Side-chain changes in a minibinder against a DUF6795 protein

The target is a DUF6795 domain-containing protein from Gammaproteobacteria.

Target sequence: MGKMCLFSAVRGVVLDHGQPIKGATIERSYKWMWNDQTGNDEATTDALGVFSLPAIWGHSLFGSLMPHEPNVRQTILIKYAGKSYEAWLFNKGEYAENGELKGRPIFLTCRLEAEPGRHGEVYGICEPQ

Starting binder sequence: DILARARAELSKQLAELKAKGAPESTIFEHERYIKRFDKTKDPAQAMFFFRWASELYNSFMFA

This is the structural model for those sequences.
């Protein structure tokens, strides 16, 4: 009914100096700033370094019936070999599916050797494609 | 004007975060809230961005 996308589906690849990283843990979390609701999930990279996370949806109870400015704090961390890497920090300002990248599906190329930085309106080591 | 005072306070917060060496991710997030504050047409909604930016600032400064 009144579905709001809190975090679009994410696919990506994790590399280290060009080599695919198997077995990295992709930890995703969000905070729905209007009502302080939080959630998390995770995925693991396969032999090609590939991971996938489904879209996360919110319901109309607090989102569609009362005026508010959408704000979902979105975070992804990559955990591998005892290290933690900032993959994604973003504040989603609307509830459309794939709205984070203005309609493009989220596909990330994450290089563990990279320094985190600004990639448009997203912060982290991953480059959105 | 309450919005003008809030906006001035946001600028001071950001300057202090930079001066105190806050992580780049913290500075980036605070800057995002300022941009949202500036773009929001409804004053009541703008004040939510002020609140969230201030909470981020306070969590760093008084942790």
């Amino acid at each position: 009914m009144g579905k709001m996308c809190l975090f679009s589906a994410v696919r990506g690849v994790v590399l280290d100096h060009g080599q695919p990283i198997k077995g990295a843990t992709i930890e995703r979390s969000y905070k729905w700033m209007w009502n302080d609701q939080t959630g998390n999930d995770e995925a693991t990279t396969d032999a090609l370094g590939v991971f996938s996370l489904p879209a996360i949806w919110g319901h109309s109870l607090f989102g569609s019936l009362m005026p508010h400015e959408p704000n979902v704090r979105q975070t992804i961390l990559i955990k591998y070999a005892g290290k933690s890497y900032e993959a994604w920090l973003f504040n989603k300002g609307e509830y459309a599916e794939n709205g984070e990248l203005k309609g493009r599906p989220i596909f990330l190329t994450c290089r563990l050797e990279a320094e985190p930085g600004r990639h448009g309106e997203v912060y982290g080591i991953c480059e959105p494609q | 004007d309450i919005l003008a005072r809030a906006r001035a306070e946001l600028s001071k917060q950001l300057a202090e975060l930079k001066a105190k060496g806050a992580p780049e991710s913290t500075i980036f997030e605070h800057e995002r809230y300022i941009k949202r504050f500036d773009k929001t047409k409804d004053p009541a909604q703008a004040m939510f961005f002020f609140r969230w930016a201030s909470e981020l600032y306070n969590s760093f400064m008084f942790a």

All structures and binding changes here are computed rather than measured, by a model that judges predicted interfaces.

1. The E29D variant, set against the starting design as our first incumbent, is predicted to be a far weaker binder. Glu29, on binder helix 2, lies against the target's Arg73 and forms a salt bridge with it. The variant cannot be placed reliably on the target, so its contacts are unknown. Aspartate keeps the charge but is one methylene shorter, which suggests that reach matters here.

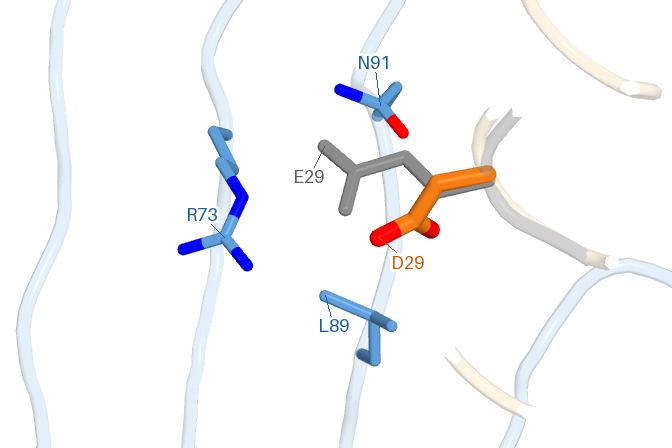
E29D overlaid on the incumbent's pose, with the old side chain in gray, the new one in orange, and target residues Arg73, Leu89 and Asn91 in blue. These views use one predicted model apiece and draw its polar contacts as dashes; the description keeps to bonds found in a majority of the models.

2. As a result of E31K, predicted affinity decreases sharply. The binder's Glu31, also on helix 2, forms a salt bridge with Arg118 on a target strand. No trustworthy complex emerges for the lysine variant, but reversing the charge plausibly turns an attraction into a repulsion.

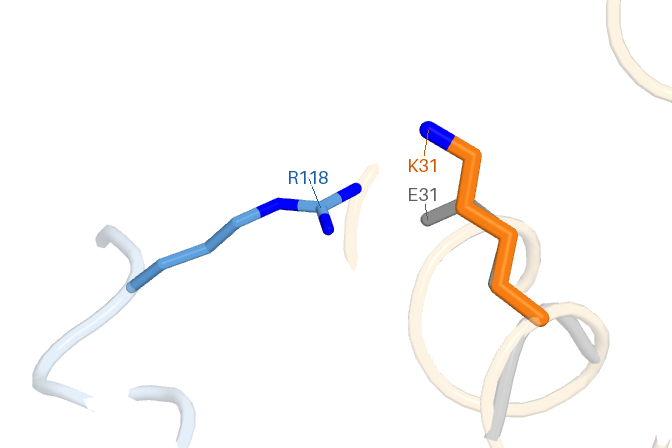
E31K overlaid on the incumbent's pose, with target Arg118.

3. The model suggests that W52F, versus the incumbent, loosens binding. Trp52, on binder helix 3, rests against Met33 and Asn71 in the target's loops. Where phenylalanine would settle is uncertain. It is still aromatic, but its smaller ring probably covers less of this surface, and tryptophan stays.

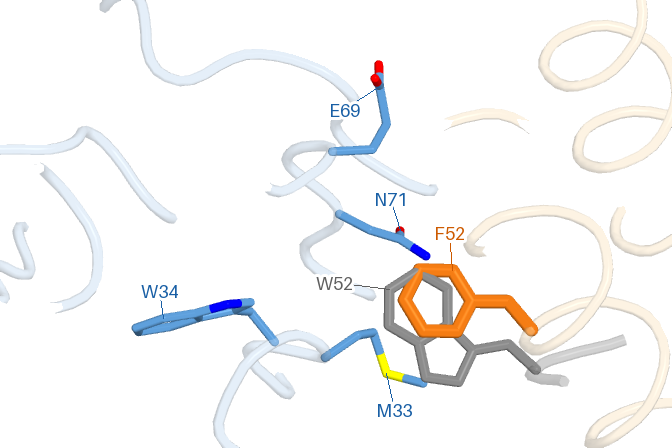
W52F with target residues Met33, Trp34, Glu69 and Asn71.

4. In the prediction, F28E renders the binder far less sticky toward the target. Phe28, on helix 2, nestles against the target's Arg118, Glu121, Val122 and Tyr123. The variant has no dependable binding geometry. A flexible, charged side chain is presumably a poor substitute for a broad nonpolar ring, even with an arginine nearby.

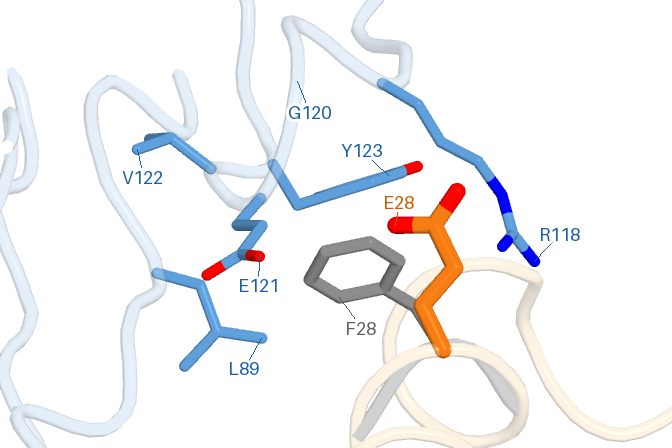
F28E overlaid on the incumbent's pose, with target residues including Arg118, Glu121, Val122 and Tyr123.

5. The E24D variant is computed to be a much weaker binder than the incumbent. Glu24, on helix 2, pairs its charge with the target's Arg118 and leans on Tyr123. The model leaves the variant's placement unresolved. Since the charge is unchanged, the likely difficulty is that a shorter side chain cannot make the same contacts.

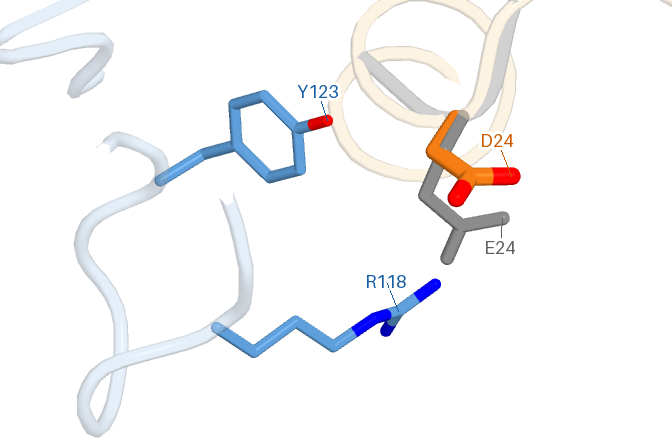
E24D overlaid on the incumbent's pose, with target Arg118 and Tyr123.

6. With E24S, expected affinity falls steeply. Serine has neither the charge that Glu24 offers the target's Arg118 nor much length to lay against Tyr123. With no reliable structure for the variant, we can only infer that a small polar group is insufficient.

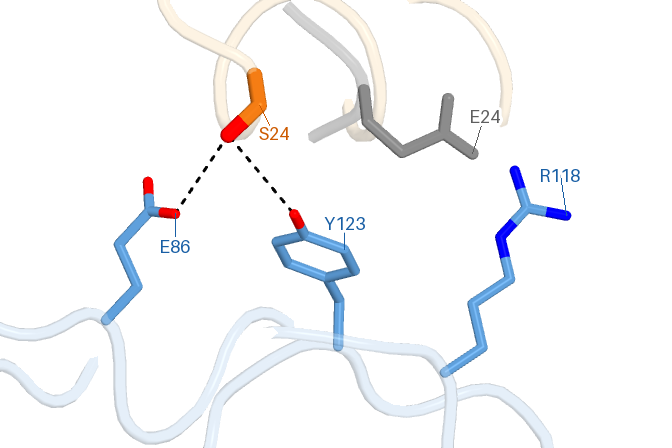
E24S with target residues Glu86, Arg118 and Tyr123.

7. Modelling suggests that E24H greatly loosens binding relative to the incumbent. Histidine could in principle stack on the target's Tyr123, but it lacks glutamate's negative charge for Arg118. The complex is too uncertain to show any such stacking, and a polar ring appears to be no replacement for the long acid.

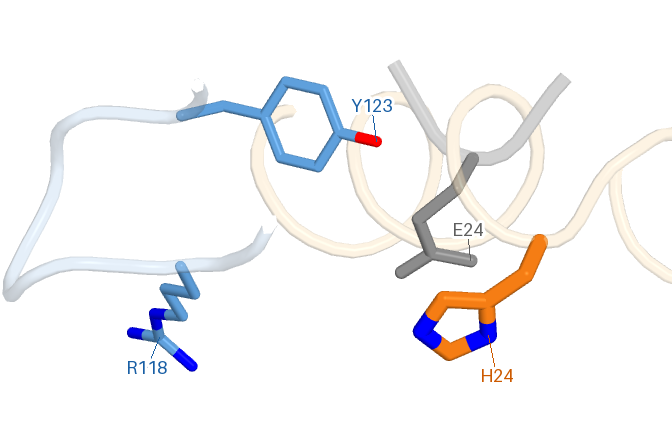
E24H with target Arg118 and Tyr123.

8. E31I is predicted to leave the binder much less sticky. Isoleucine is nonpolar and cannot reproduce Glu31's salt bridge to the target's Arg118, and no clear bound arrangement is found. Read alongside step 2, this suggests that repulsion is not the whole story, since a neutral replacement is costly too.

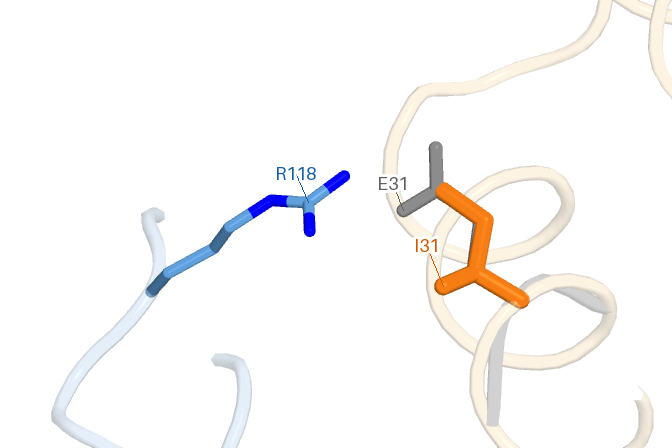
E31I overlaid on the incumbent's pose, with target Arg118.

9. Set against the incumbent, the F28V variant is a far weaker binder in the model. Its position on the target is doubtful. Valine is hydrophobic, but it is short and branched, and probably cannot span the target patch around Val122 and Tyr123 as Phe28 does. Together with step 4, this points to a need for the ring's size and shape.

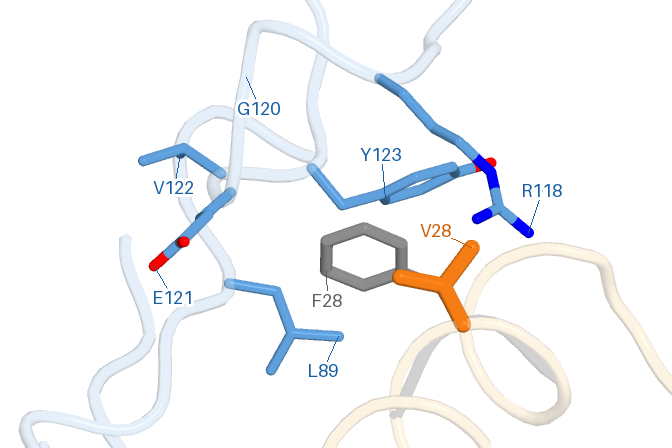
F28V overlaid on the incumbent's pose, with target residues including Arg118, Glu121, Val122 and Tyr123.

10. As a result of Q45R, predicted affinity increases greatly. Gln45, on helix 3, touches the target's loop residue Glu69 and hydrogen-bonds to its backbone. Arg45 instead forms a salt bridge with Glu69, plausibly supplying a charge partner that this acid lacked. Elsewhere, the binder's Glu29 gains packing and a hydrogen bond with target Asn91, and its Phe48 shifts from target Trp34 to Glu69, so the benefit may be partly indirect. The Q45R variant becomes the incumbent.

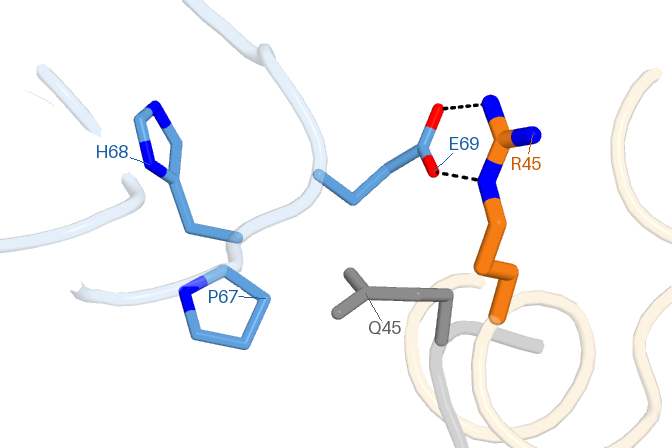
Q45R with target residues Pro67, His68 and Glu69.

11. The calculation indicates that W52L, versus the new incumbent, loosens binding severely. In that incumbent, Trp52 lies against the target's Met33, Glu69 and Asn71, whereas the leucine variant yields no convincing complex. Both replacements tried here are smaller than tryptophan, so its broad indole ring is probably what suits this surface.

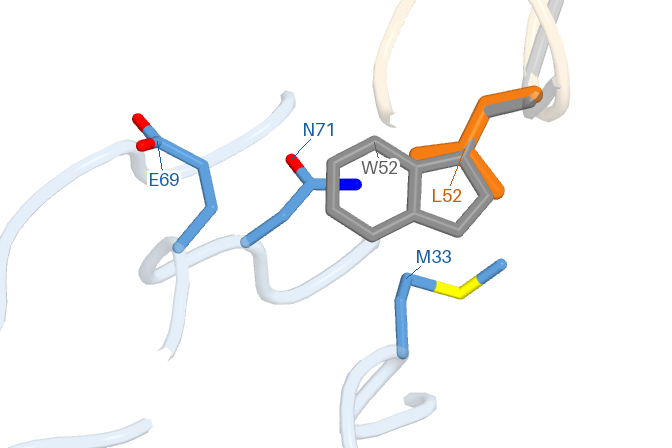
W52L with target residues Met33, Glu69 and Asn71.

12. In the model, F49L renders the binder far stickier. Phe49, on helix 3, sits against the target's Glu69, and so does Leu49, so the local contacts do not explain the gain. What is new is a salt bridge from the binder's Arg36 to Glu69. The smaller leucine may leave room for those charges to meet. F49L is carried forward with Q45R in the incumbent.

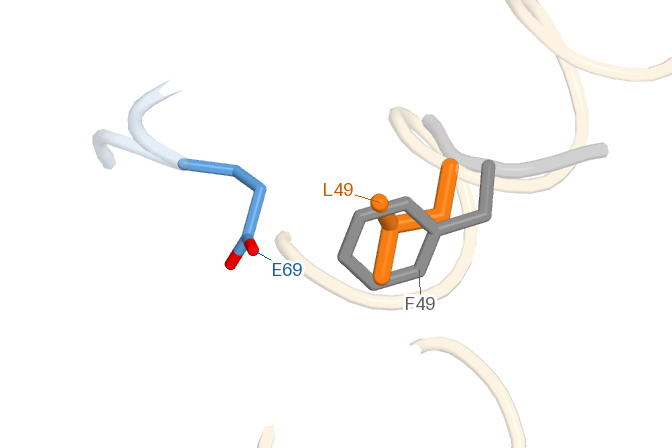
F49L with target Glu69.

13. The R36M variant is expected to bind far more weakly than the incumbent. Besides its salt bridge to Glu69, Arg36 on helix 2 hydrogen-bonds to the target's Asn71 and the backbone of Pro70. Methionine only grazes Pro70, Asn71, Asn91 and Gly93. The binder's Arg32 and Tyr33 gain packing against target Asn91, but its Glu29 loses hold of that residue, and Arg32 no longer lies against target Glu121. Length without arginine's charged, hydrogen-bonding tip seems inadequate.

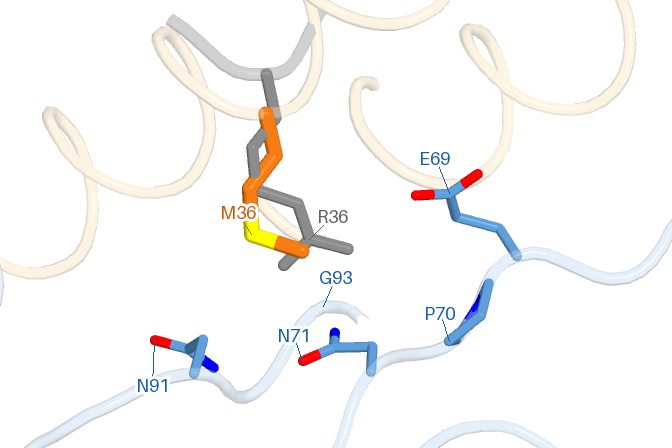
R36M with target residues Glu69, Pro70, Asn71, Asn91 and Gly93.

14. After A44I, computed affinity holds about level. Ala44, on helix 3, just brushes the target's Pro67, and isoleucine makes no persistent contact with the target. The position appears to lie at the margin of the interface, where extra nonpolar bulk has little to engage. The incumbent keeps alanine.

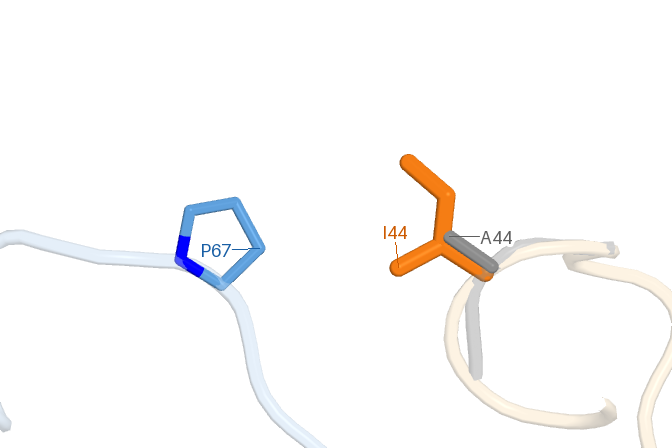
A44I with target Pro67.

15. The modelled complex suggests that R32S leaves binding essentially unchanged. Arg32, on helix 2, lies against the target's Phe90 and Glu121 and forms a salt bridge with the latter, while serine only skims Asn91. The binder's Glu29 gains packing against target Leu89, and its Tyr33 against Asn71, but Tyr33 loses its hydrogen bond to Asn91 and Glu24 its salt bridge to target Arg118. The new packing may offset the losses, though the contacts do not settle this. A salt bridge in a model is not necessarily indispensable. The mutation is not kept.

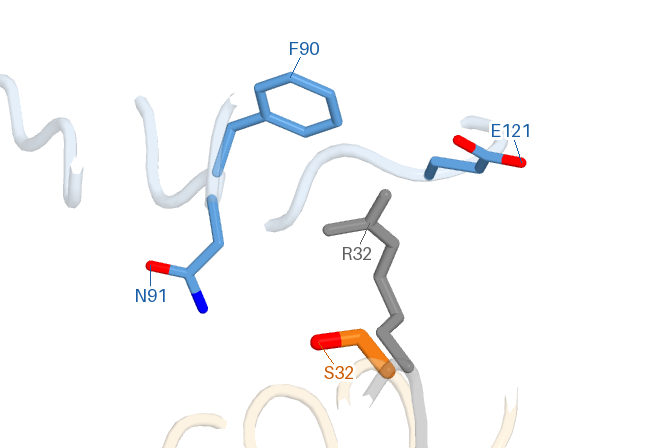
R32S with target residues Phe90, Asn91 and Glu121.

16. E24W makes the binder much less sticky, according to the prediction. Tryptophan offers a large surface that might meet the target's Tyr123, as Glu24 does, but no acid for Arg118. The variant cannot be positioned with any certainty, and aromatic bulk apparently does not make up for glutamate's charge and fit.

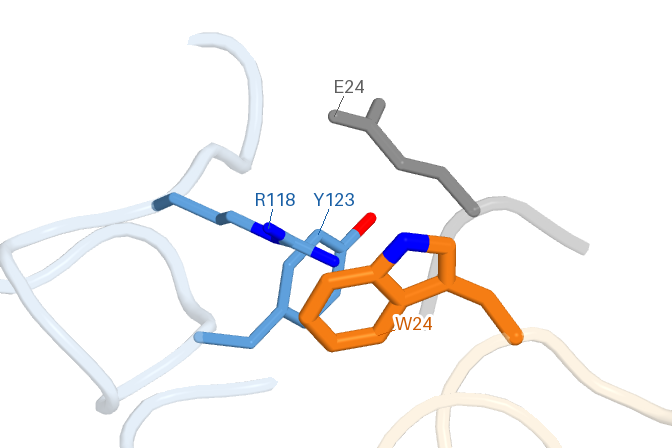
E24W with target Arg118 and Tyr123.

17. The Y33A variant, compared with the incumbent, is predicted to be a far weaker binder. Tyr33, on helix 2, hydrogen-bonds to the target's Asn71 and Asn91, while alanine keeps no lasting contact. The binder's Glu29 also trades target Asn91 for Leu89, and its Trp52 leaves Glu69 while gaining Arg73 and Asn91. Tyrosine probably both delivers a hydroxyl to the asparagines and helps hold nearby side chains in place.

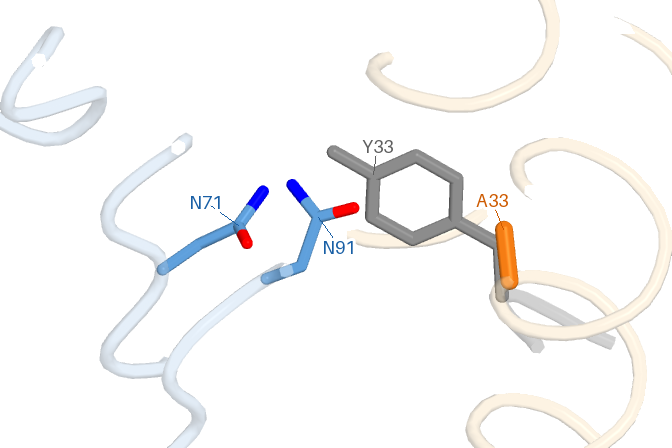
Y33A with target Asn71 and Asn91.

18. As a result of E24R, modelled affinity decreases sharply. The mutation puts a positive charge where Glu24 pairs with the target's Arg118, so repulsion is plausible, although there is no credible complex to inspect. All the replacements tried here are consistent with a need for glutamate's combination of charge and length. Its salt bridge may not be the entire reason, since step 15 loses that contact at no clear cost.

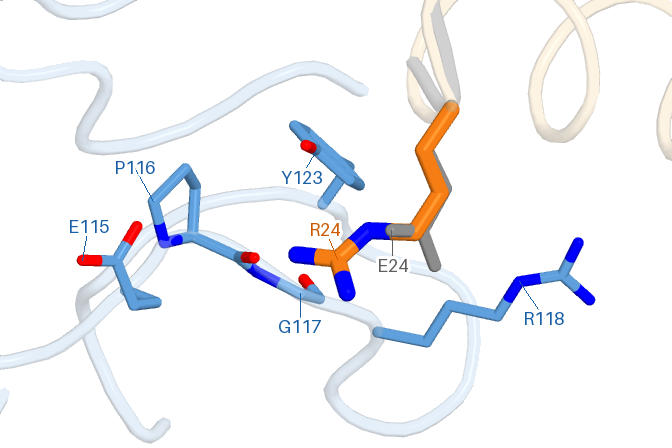
E24R overlaid on the incumbent's pose, with target residues including Glu115, Arg118 and Tyr123.

The best design overall is Q45R/F49L, which has a confidently modelled interface and is predicted to bind far more strongly than the start.

Final binder sequence: DILARARAELSKQLAELKAKGAPESTIFEHERYIKRFDKTKDPARAMFLFRWASELYNSFMFA

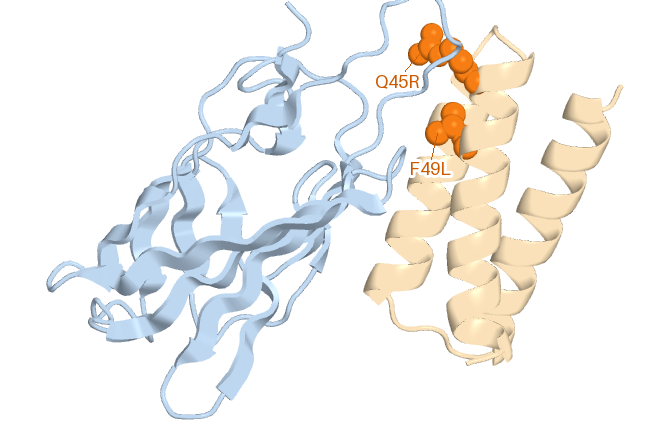
The whole final complex, with the target in pale blue, the binder in pale orange and the Q45R/F49L side chains as orange spheres.

What does this target want from a binder? Along helix 2, the predictions favor glutamates facing the target's strand arginines: Glu24 and Glu31 for Arg118, and Glu29 for Arg73. They favor a broad aromatic ring at binder position 28 against the patch around Val122 and Tyr123, and a tyrosine at 33 to hydrogen-bond with Asn71 and Asn91.

Around the target's loop residue Glu69, the predictions favor positive charge, from arginines at binder positions 36 and 45, with leucine preferred to phenylalanine at 49. At 52 they favor tryptophan, covering the target's Met33, Glu69 and Asn71. Binder positions 32 and 44 look more permissive, though each is tested with only one substitution. The changes to avoid, on these predictions, are shortening or replacing the interface glutamates, shrinking the aromatics at 28, 33 and 52, and removing the charged tip at 36.